Engineer: The target is Gar1, an H/ACA RNA-protein complex protein from the Asgard group: MKKLGKVVVITNKGDLLVRTSKPIRLNSRIVNQELKTVGKAVDIIGPVSAPYIVVNTRQAEATAKKDETLYLFRSEPRQKTSRGKKAISSKKKRTKK

The starting design is an antibody Fv: VH: DVQLKQSGPGLVQPSQSLSITCTVSGFSLTSYLMHWVRQSPGKGLEWLGVITYKGTTYYNAAFISRLTISKDNSKSQVFFKMNSLQANDTGIYYCGRHDLDKGDWYWGQGTSVTVSS VL: DIQMTQTTSSLSASLGDRVTISCRASQDIEDFLNWYQQKPDGTVKLLIYYADNLASGVPSRFSGSGSGTDYSLTISNLEQEDIATYFCQQDYALPLTFGGGTKLEIK

The predicted pose of the binder on its target:
Amino acid sequence: MKKLGKVVVITNKGDLLVRTSKPIRLNSRIVNQELKTVGKAVDIIGPVSAPYIVVNTRQAEATAKKDETLYLFRSEPRQKTSRGKKAISSKKKRTKK
Amino acid sequence: DVQLKQSGPGLVQPSQSLSITCTVSGFSLTSYLMHWVRQSPGKGLEWLGVITYKGTTYYNAAFISRLTISKDNSKSQVFFKMNSLQANDTGIYYCGRHDLDKGDWYWGQGTSVTVSS
Amino acid sequence: DIQMTQTTSSLSASLGDRVTISCRASQDIEDFLNWYQQKPDGTVKLLIYYADNLASGVPSRFSGSGSGTDYSLTISNLEQEDIATYFCQQDYALPLTFGGGTKLEIK
């Protein structure tokens, strides 16, 4: 888990712009402090010394607010059938093709 | 100074419940993730679960049916309860503070648990 | 679940040596890799986070490296206090998973 940065802009289409000084891989999963998915990194824009990460929120399970701190973490979120507990798969395999 | 002090029983009979309290000082439970990890001779280190800033819990699927993690922020306490212990649950149980912003981890001293037959 | 493998379970070295402990993940974990030291008394301490960042208070003779699936912890100028078991751990996805450990002995 790694701190990404704060939401600077929420666009009219619902994308988030997050200022960061750290290189990240595109398609990285972006989460909030509750480890809920907020979106994924789809683009890097702006100057090389101070880029913005563009976070697409189409598959979000939580809404982000301006100035909220976001994190890089590949969580397998489990929508629980009971409140307060979340099952994590005990086994995860690569898809073979 | 950051401290995580663990309490709880050292000896548990089969099929009984284990309860451990992690009492913290030097920080607020509202600002950190609190994890539980155990170490056993047969399986090494296993992550058991986490409780978040606001009390959302995530559990290892192998333990979710018998494990409950909770906390009381005002008392600076994190609670671990696991039911239906068996001999292979023998090991050392740790609480851990995870700073999501800095990436730091601090571990409790561990609670040695023996499940006697 | 992401499997973490430390193929060397035990390692013996002399004081002043440089040792390298290896860890492999079953998939790309994008540098989400921590290293822990467990002393013989059971005390656990973070050494390295995010593959190569030195944790607070950890001597600079410890360093981390690697990417993708392959990661290493290096201890230069080995000291008596470095007698411990060293674990890698991924925090890329839940459940968090650990390597089997590498026990370091001085002799």

How does it sit?

Analyst: All structures and outcomes here are predictions, untested by experiment. Numbering runs sequentially along each chain; H: and L: mark the binder's heavy and light chains, and target residues have no prefix.

The heavy CDR-H2 loop surrounds Gln33, Glu34 and Leu35, while H:Leu100 rests against Met1 and Tyr71. The light chain makes backbone hydrogen bonds with Met1 and Arg74 and a salt bridge with Arg25. Both chains touch the target's basic tail.

Engineer: What does L: aspartate 91 to methionine do?

Analyst: It ranks about the same, so the starting design remains the current lead. The backbone-to-backbone bond with Met1 survives, while the side chain's hydrogen bond to Met1 disappears. That second bond seems dispensable here.

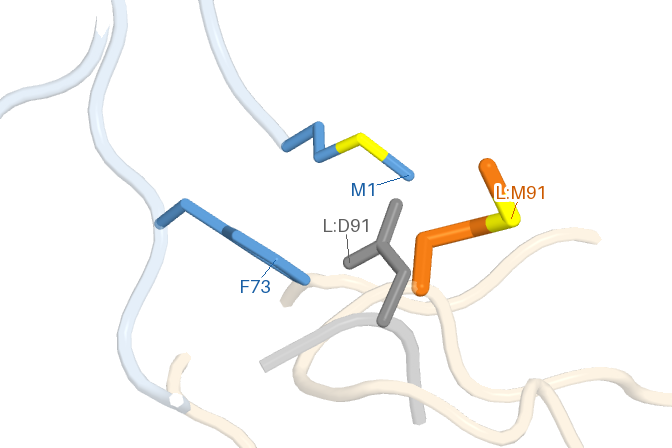
L: aspartate 91 to methionine beside Met1 and Phe73, with the old side chain gray, the new one orange and target residues blue. Only one of the repeated predictions is pictured each time, with dashes for its possible hydrogen bonds; some don't hold up in repeat predictions, and the text doesn't count them.

Engineer: How about H: leucine 33 to methionine, H: histidine 98 to methionine and L: alanine 93 to tryptophan?

Analyst: Computed binding goes down sharply, and no reliable pose emerges. In the current lead, H:Leu33 meets Leu35, H:His98 meets Met1, and L:Ala93 grazes Phe73 and Arg74. Tryptophan may be too bulky there, but any of the edits could be responsible.

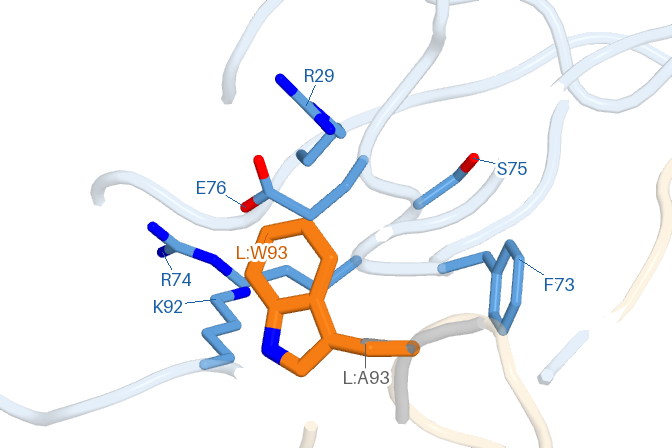
L: alanine 93 to tryptophan, overlaid on the earlier pose near Phe73, Arg74 and Ser75.

Engineer: And H: tyrosine 59 to histidine with H: leucine 100 to aspartate?

Analyst: The pair is predicted to be very harmful, leaving the binder's placement uncertain. H:Tyr59 normally lies along the tail at Lys85, Lys86 and Ile88. H:Leu100 sits against Met1 and Tyr71, largely nonpolar neighbours that would plausibly disfavor a charge, though this design cannot separate the edits.

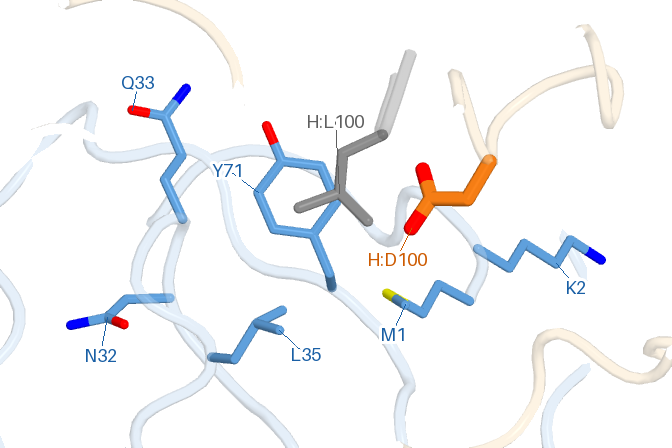
H: leucine 100 to aspartate, overlaid on the earlier pose near Met1, Gln33 and Tyr71.

Engineer: What about H: tyrosine 59 to glutamate with L: tyrosine 92 to tryptophan?

Analyst: The ranking hardly moves, and neither is kept. L:Trp92 preserves tyrosine's packing and backbone bond with Arg74. H:Glu59 gives up the old tail contacts and only brushes Arg78. Those contacts therefore look optional, which casts more suspicion on H:Asp100 in the previous design.

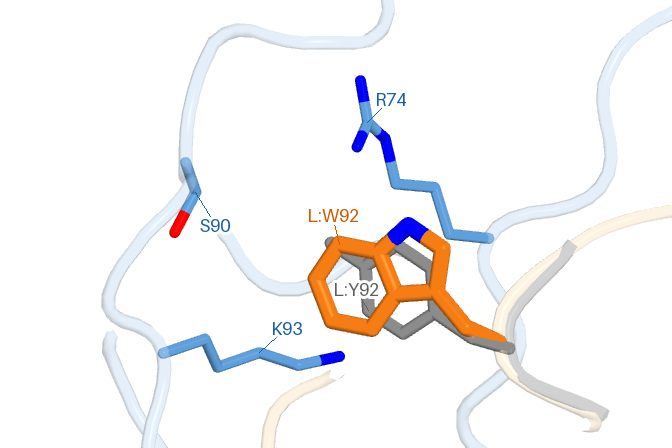
L: tyrosine 92 to tryptophan near Arg74, Ser90 and Lys93, with the old binder overlaid on the new pose.

Engineer: What happens with H: leucine 33 to threonine and H: tyrosine 58 to glutamine?

Analyst: That design ranks far lower and has no dependable pose. Both original residues press against Leu35, and H:Tyr58 also hydrogen-bonds to the Glu34 backbone. Smaller, more polar replacements probably cover that leucine poorly.

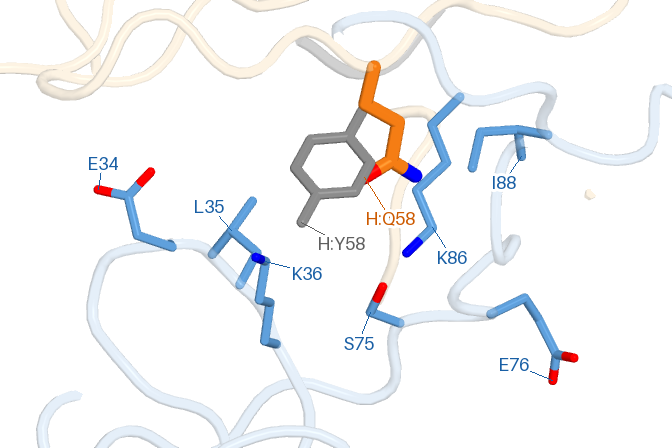
H: tyrosine 58 to glutamine, overlaid on the earlier pose near Glu34, Leu35 and Lys36.

Engineer: And H: tyrosine 53 to lysine, H: tyrosine 59 to threonine and H: leucine 100 to isoleucine?

Analyst: Together they are predicted to be helpful, and this becomes the current lead. H:Lys53 keeps the packing against Gln33 and adds a hydrogen bond, a natural pairing of amine and amide. In the shifted pose, H:Thr59 has no stable contact, and H:Ile100 retains Tyr71 but loses Met1. The new bond may contribute, but no edit is isolated.

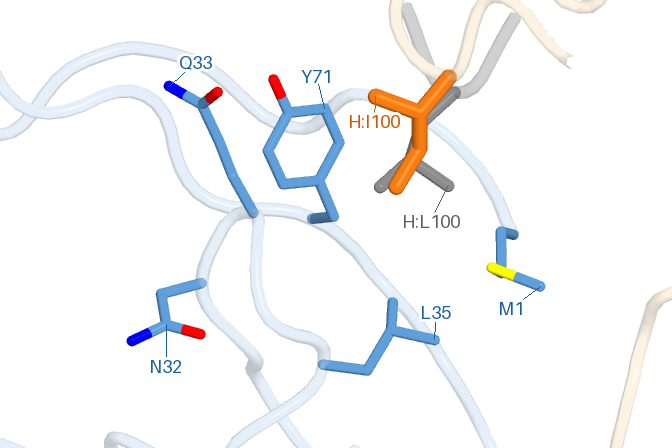
H: leucine 100 to isoleucine among Met1, Gln33, Leu35 and Tyr71.

Engineer: How do H: threonine 56 to arginine and L: tyrosine 92 to leucine fare?

Analyst: Computed binding goes up, and both join the current lead. H:Arg56 trades a hydrogen bond with Glu34 for packing against Lys36, despite their like charges. L:Leu92 loses tyrosine's side-chain bond to Arg74 but keeps the packing and backbone bond.

The gain may come from neighbours settling in as the pose shifts: L:Ala93 now meets Arg74, L:Leu94 bonds with its backbone, and L:Leu96 reaches Phe73.

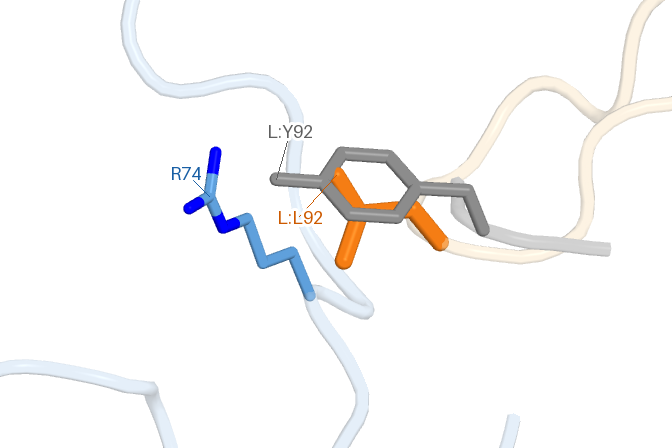
L: tyrosine 92 to leucine beside Arg74.

Engineer: What about H: glycine 55 to serine with L: leucine 92 to asparagine?

Analyst: It ranks lower. Either residue at H:55 only skims Glu34, and L:Asn92 keeps leucine's contacts with Arg74, so the edited sites explain little. The pose shifts and L:Leu96 leaves Phe73, a loss of nonpolar packing that may matter.

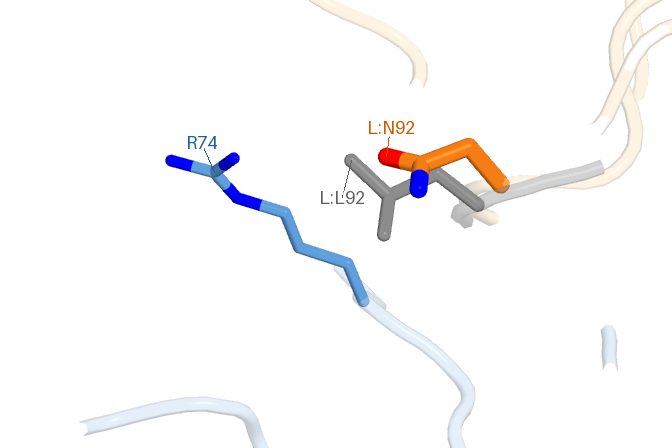
L: leucine 92 to asparagine beside Arg74.

Engineer: And H: lysine 53 to asparagine, H: glycine 55 to lysine and L: leucine 94 to valine?

Analyst: These are predicted to be strongly harmful, with no trustworthy pose to inspect. Shorter side chains might lose H:Lys53's bond to Gln33 or L:Leu94's packing against Phe73 and Ser75. Replacing the glycine near Glu34 could also strain its loop. The cause stays unresolved.

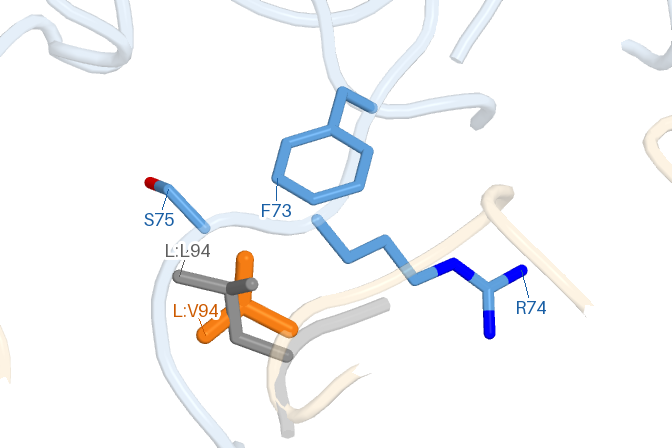
L: leucine 94 to valine, overlaid on the earlier pose near Phe73, Arg74 and Ser75.

Engineer: What does L: glutamate 30 to alanine do alone?

Analyst: Computed binding falls steeply, and the binder cannot be placed with confidence. L:Glu30 lies against Arg25 and forms salt bridges with it and Arg74. Alanine has no charge, little reach and no side-chain hydrogen bonding, so this basic, polar patch probably loses an important partner.

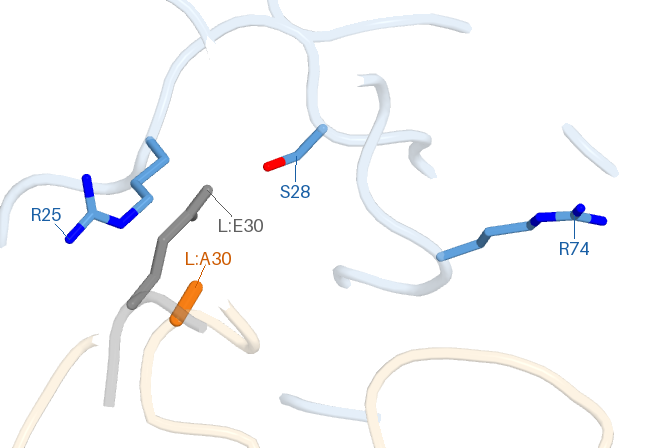
L: glutamate 30 to alanine near Arg25, Ser28 and Arg74.

Engineer: How about H: lysine 53 to arginine, H: isoleucine 100 to leucine and L: leucine 92 to tyrosine?

Analyst: The design ranks below the current lead. H:Arg53 still bonds to Gln33, H:Leu100 touches Met1, Gln33 and Tyr71 as isoleucine now does, and L:Tyr92 regains its hydrogen bond to Arg74. However, the contacts recently gained by L:Ala93, L:Leu94 and L:Leu96 vanish. The whole loop's fit may outweigh one added bond.

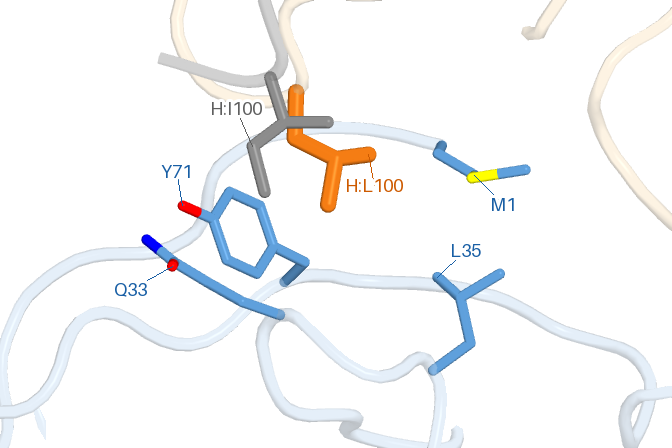
H: isoleucine 100 to leucine among Met1, Gln33, Leu35 and Tyr71.

Engineer: And H: lysine 53 to leucine, H: isoleucine 100 to leucine and H: lysine 102 to serine?

Analyst: That ranks much lower. H:Leu53 swaps the Gln33 hydrogen bond for packing and a backbone bond to Glu34. H:Leu100 keeps the same partners, and neither residue at H:102 makes a lasting contact. Elsewhere, H:Asp101 loses its packing against Lys3 and Tyr71, and L:Leu94 its backbone bond with Arg74, so the damage may be partly indirect.

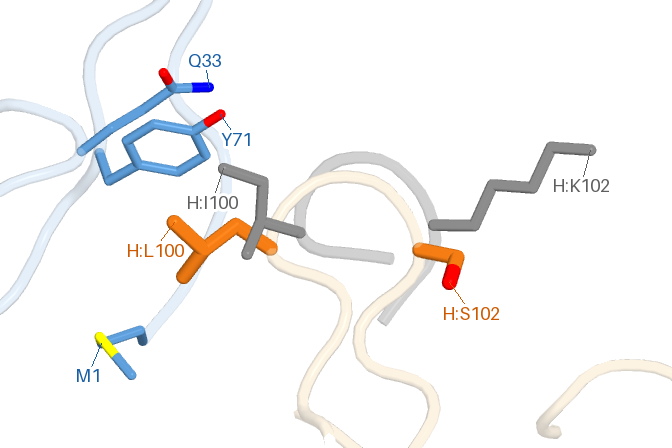
H: isoleucine 100 to leucine and H: lysine 102 to serine, shown with Met1, Gln33 and Tyr71.

Engineer: What does H: arginine 56 to aspartate do?

Analyst: It is predicted to be very harmful. Aspartate replaces the like-charge contact with Lys36 by a salt bridge, but sits close to the negative Glu34. Since CDR-H2 hydrogen-bonds around that glutamate, repulsion there plausibly costs more than the bridge returns. A charge has to suit all its neighbours.

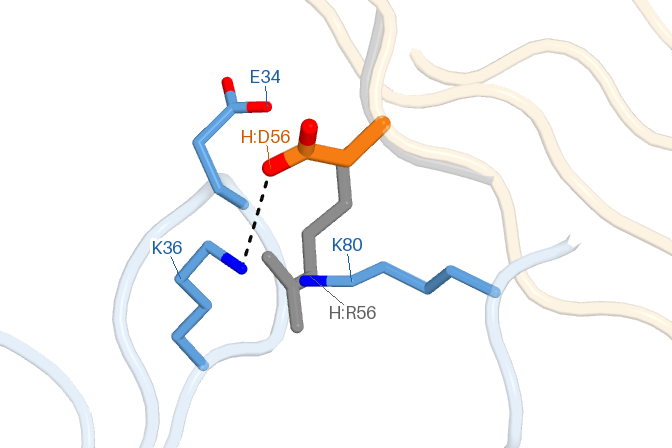
H: arginine 56 to aspartate near Glu34, Lys36 and Lys80, with the old binder overlaid on the new pose.

Engineer: And L: phenylalanine 32 to isoleucine?

Analyst: This ranks higher and becomes the current lead. Both side chains contact Met1, Lys2 and Leu72, but the smaller, branched one may let the binder seat differently. H:Arg56 now touches Glu34, L:Gln27 bonds to Arg74, and H:His98 leaves Met1. L:Glu30 loses both salt bridges while bonding to Ser28 and the Arg25 backbone, so its value apparently extends beyond charge pairing.

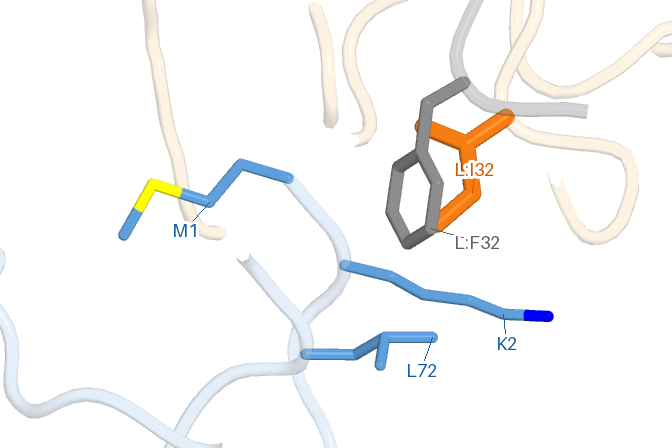
L: phenylalanine 32 to isoleucine beside Met1, Lys2 and Leu72.

Engineer: What about L: glutamate 30 to aspartate with L: leucine 92 to tyrosine?

Analyst: The pair is predicted to be harmless but brings no clear gain, so the current lead stands. L:Asp30 leaves Arg25 and Ser28 for a salt bridge with Lys2. L:Tyr92 keeps leucine's contacts with Leu72 and the Arg74 backbone and adds a bond to Arg25. These exchanges may offset each other.

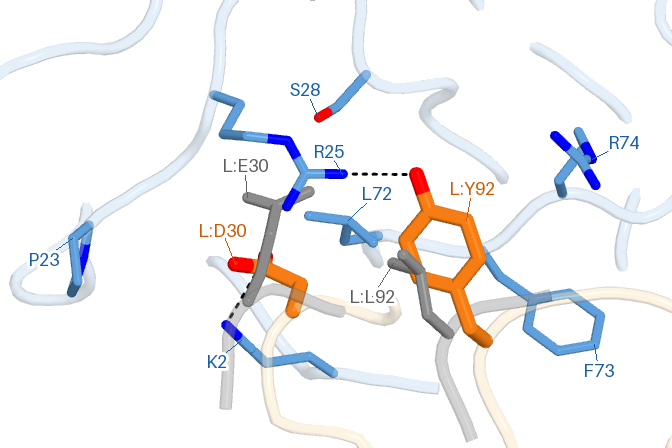
L: leucine 92 to tyrosine and L: glutamate 30 to aspartate near Lys2, Arg25, Ser28, Leu72 and Arg74.

Engineer: And H: arginine 56 to tryptophan, H: threonine 57 to serine and L: aspartate 91 to proline?

Analyst: Computed binding goes down. H:Trp56 still meets Glu34 and Lys36 but exchanges Arg78 for Lys91, and H:57 stays at the fringe. L:Pro91 retains the backbone bond with Met1 but loses aspartate's other contacts there. L:Glu30 also lets go of Ser28, and H:Tyr58 of Glu76. These scattered losses may add up, with no single edit clearly to blame.

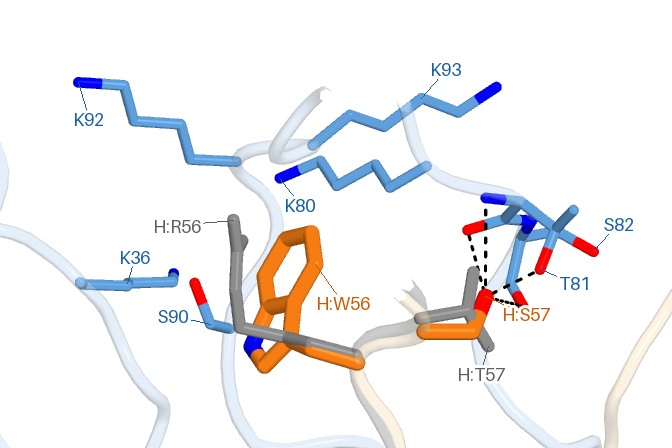
H: arginine 56 to tryptophan and H: threonine 57 to serine near Lys36 and Lys80, with the old binder overlaid on the new pose.

Engineer: Which design is best overall?

Analyst: The current lead, carrying H:Lys53, H:Arg56, H:Thr59, H:Ile100, L:Ile32 and L:Leu92. It ranks far higher than the start, and its predicted interface is confident: VH: DVQLKQSGPGLVQPSQSLSITCTVSGFSLTSYLMHWVRQSPGKGLEWLGVITKKGRTYTNAAFISRLTISKDNSKSQVFFKMNSLQANDTGIYYCGRHDIDKGDWYWGQGTSVTVSS VL: DIQMTQTTSSLSASLGDRVTISCRASQDIEDILNWYQQKPDGTVKLLIYYADNLASGVPSRFSGSGSGTDYSLTISNLEQEDIATYFCQQDLALPLTFGGGTKLEIK

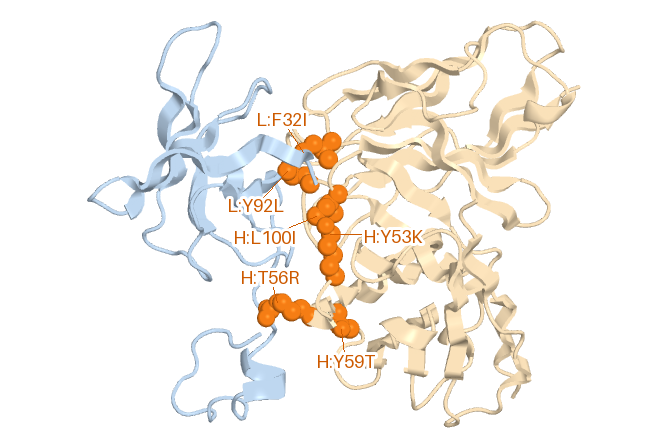
The whole final complex, with the target pale blue, the binder pale orange and side chains that differ from the start as orange spheres.

Engineer: What does this target want from a binder?

Analyst: The predictions favor hydrogen bonding around Gln33 and Glu34, from H:Thr52, H:Lys53 and H:Tyr58, with H:Leu33 and H:Tyr58 covering Leu35. Around Met1, Tyr71 and Leu72, they favor branched nonpolar side chains at H:100, L:32 and L:92, though only L:Ile32 shows its benefit alone. CDR-L3 does best with its backbone bonded to Arg74 and with L:Leu94 and L:Leu96 against Phe73. L:30 suits an acidic side chain able to hydrogen-bond, while the starting contacts with the far tail seem expendable.

The clearest things to avoid are alanine at L:30 and aspartate at H:56, beside Glu34. Combined edits also caution against a charge at H:100, bulk at L:93 and smaller polar residues over Leu35.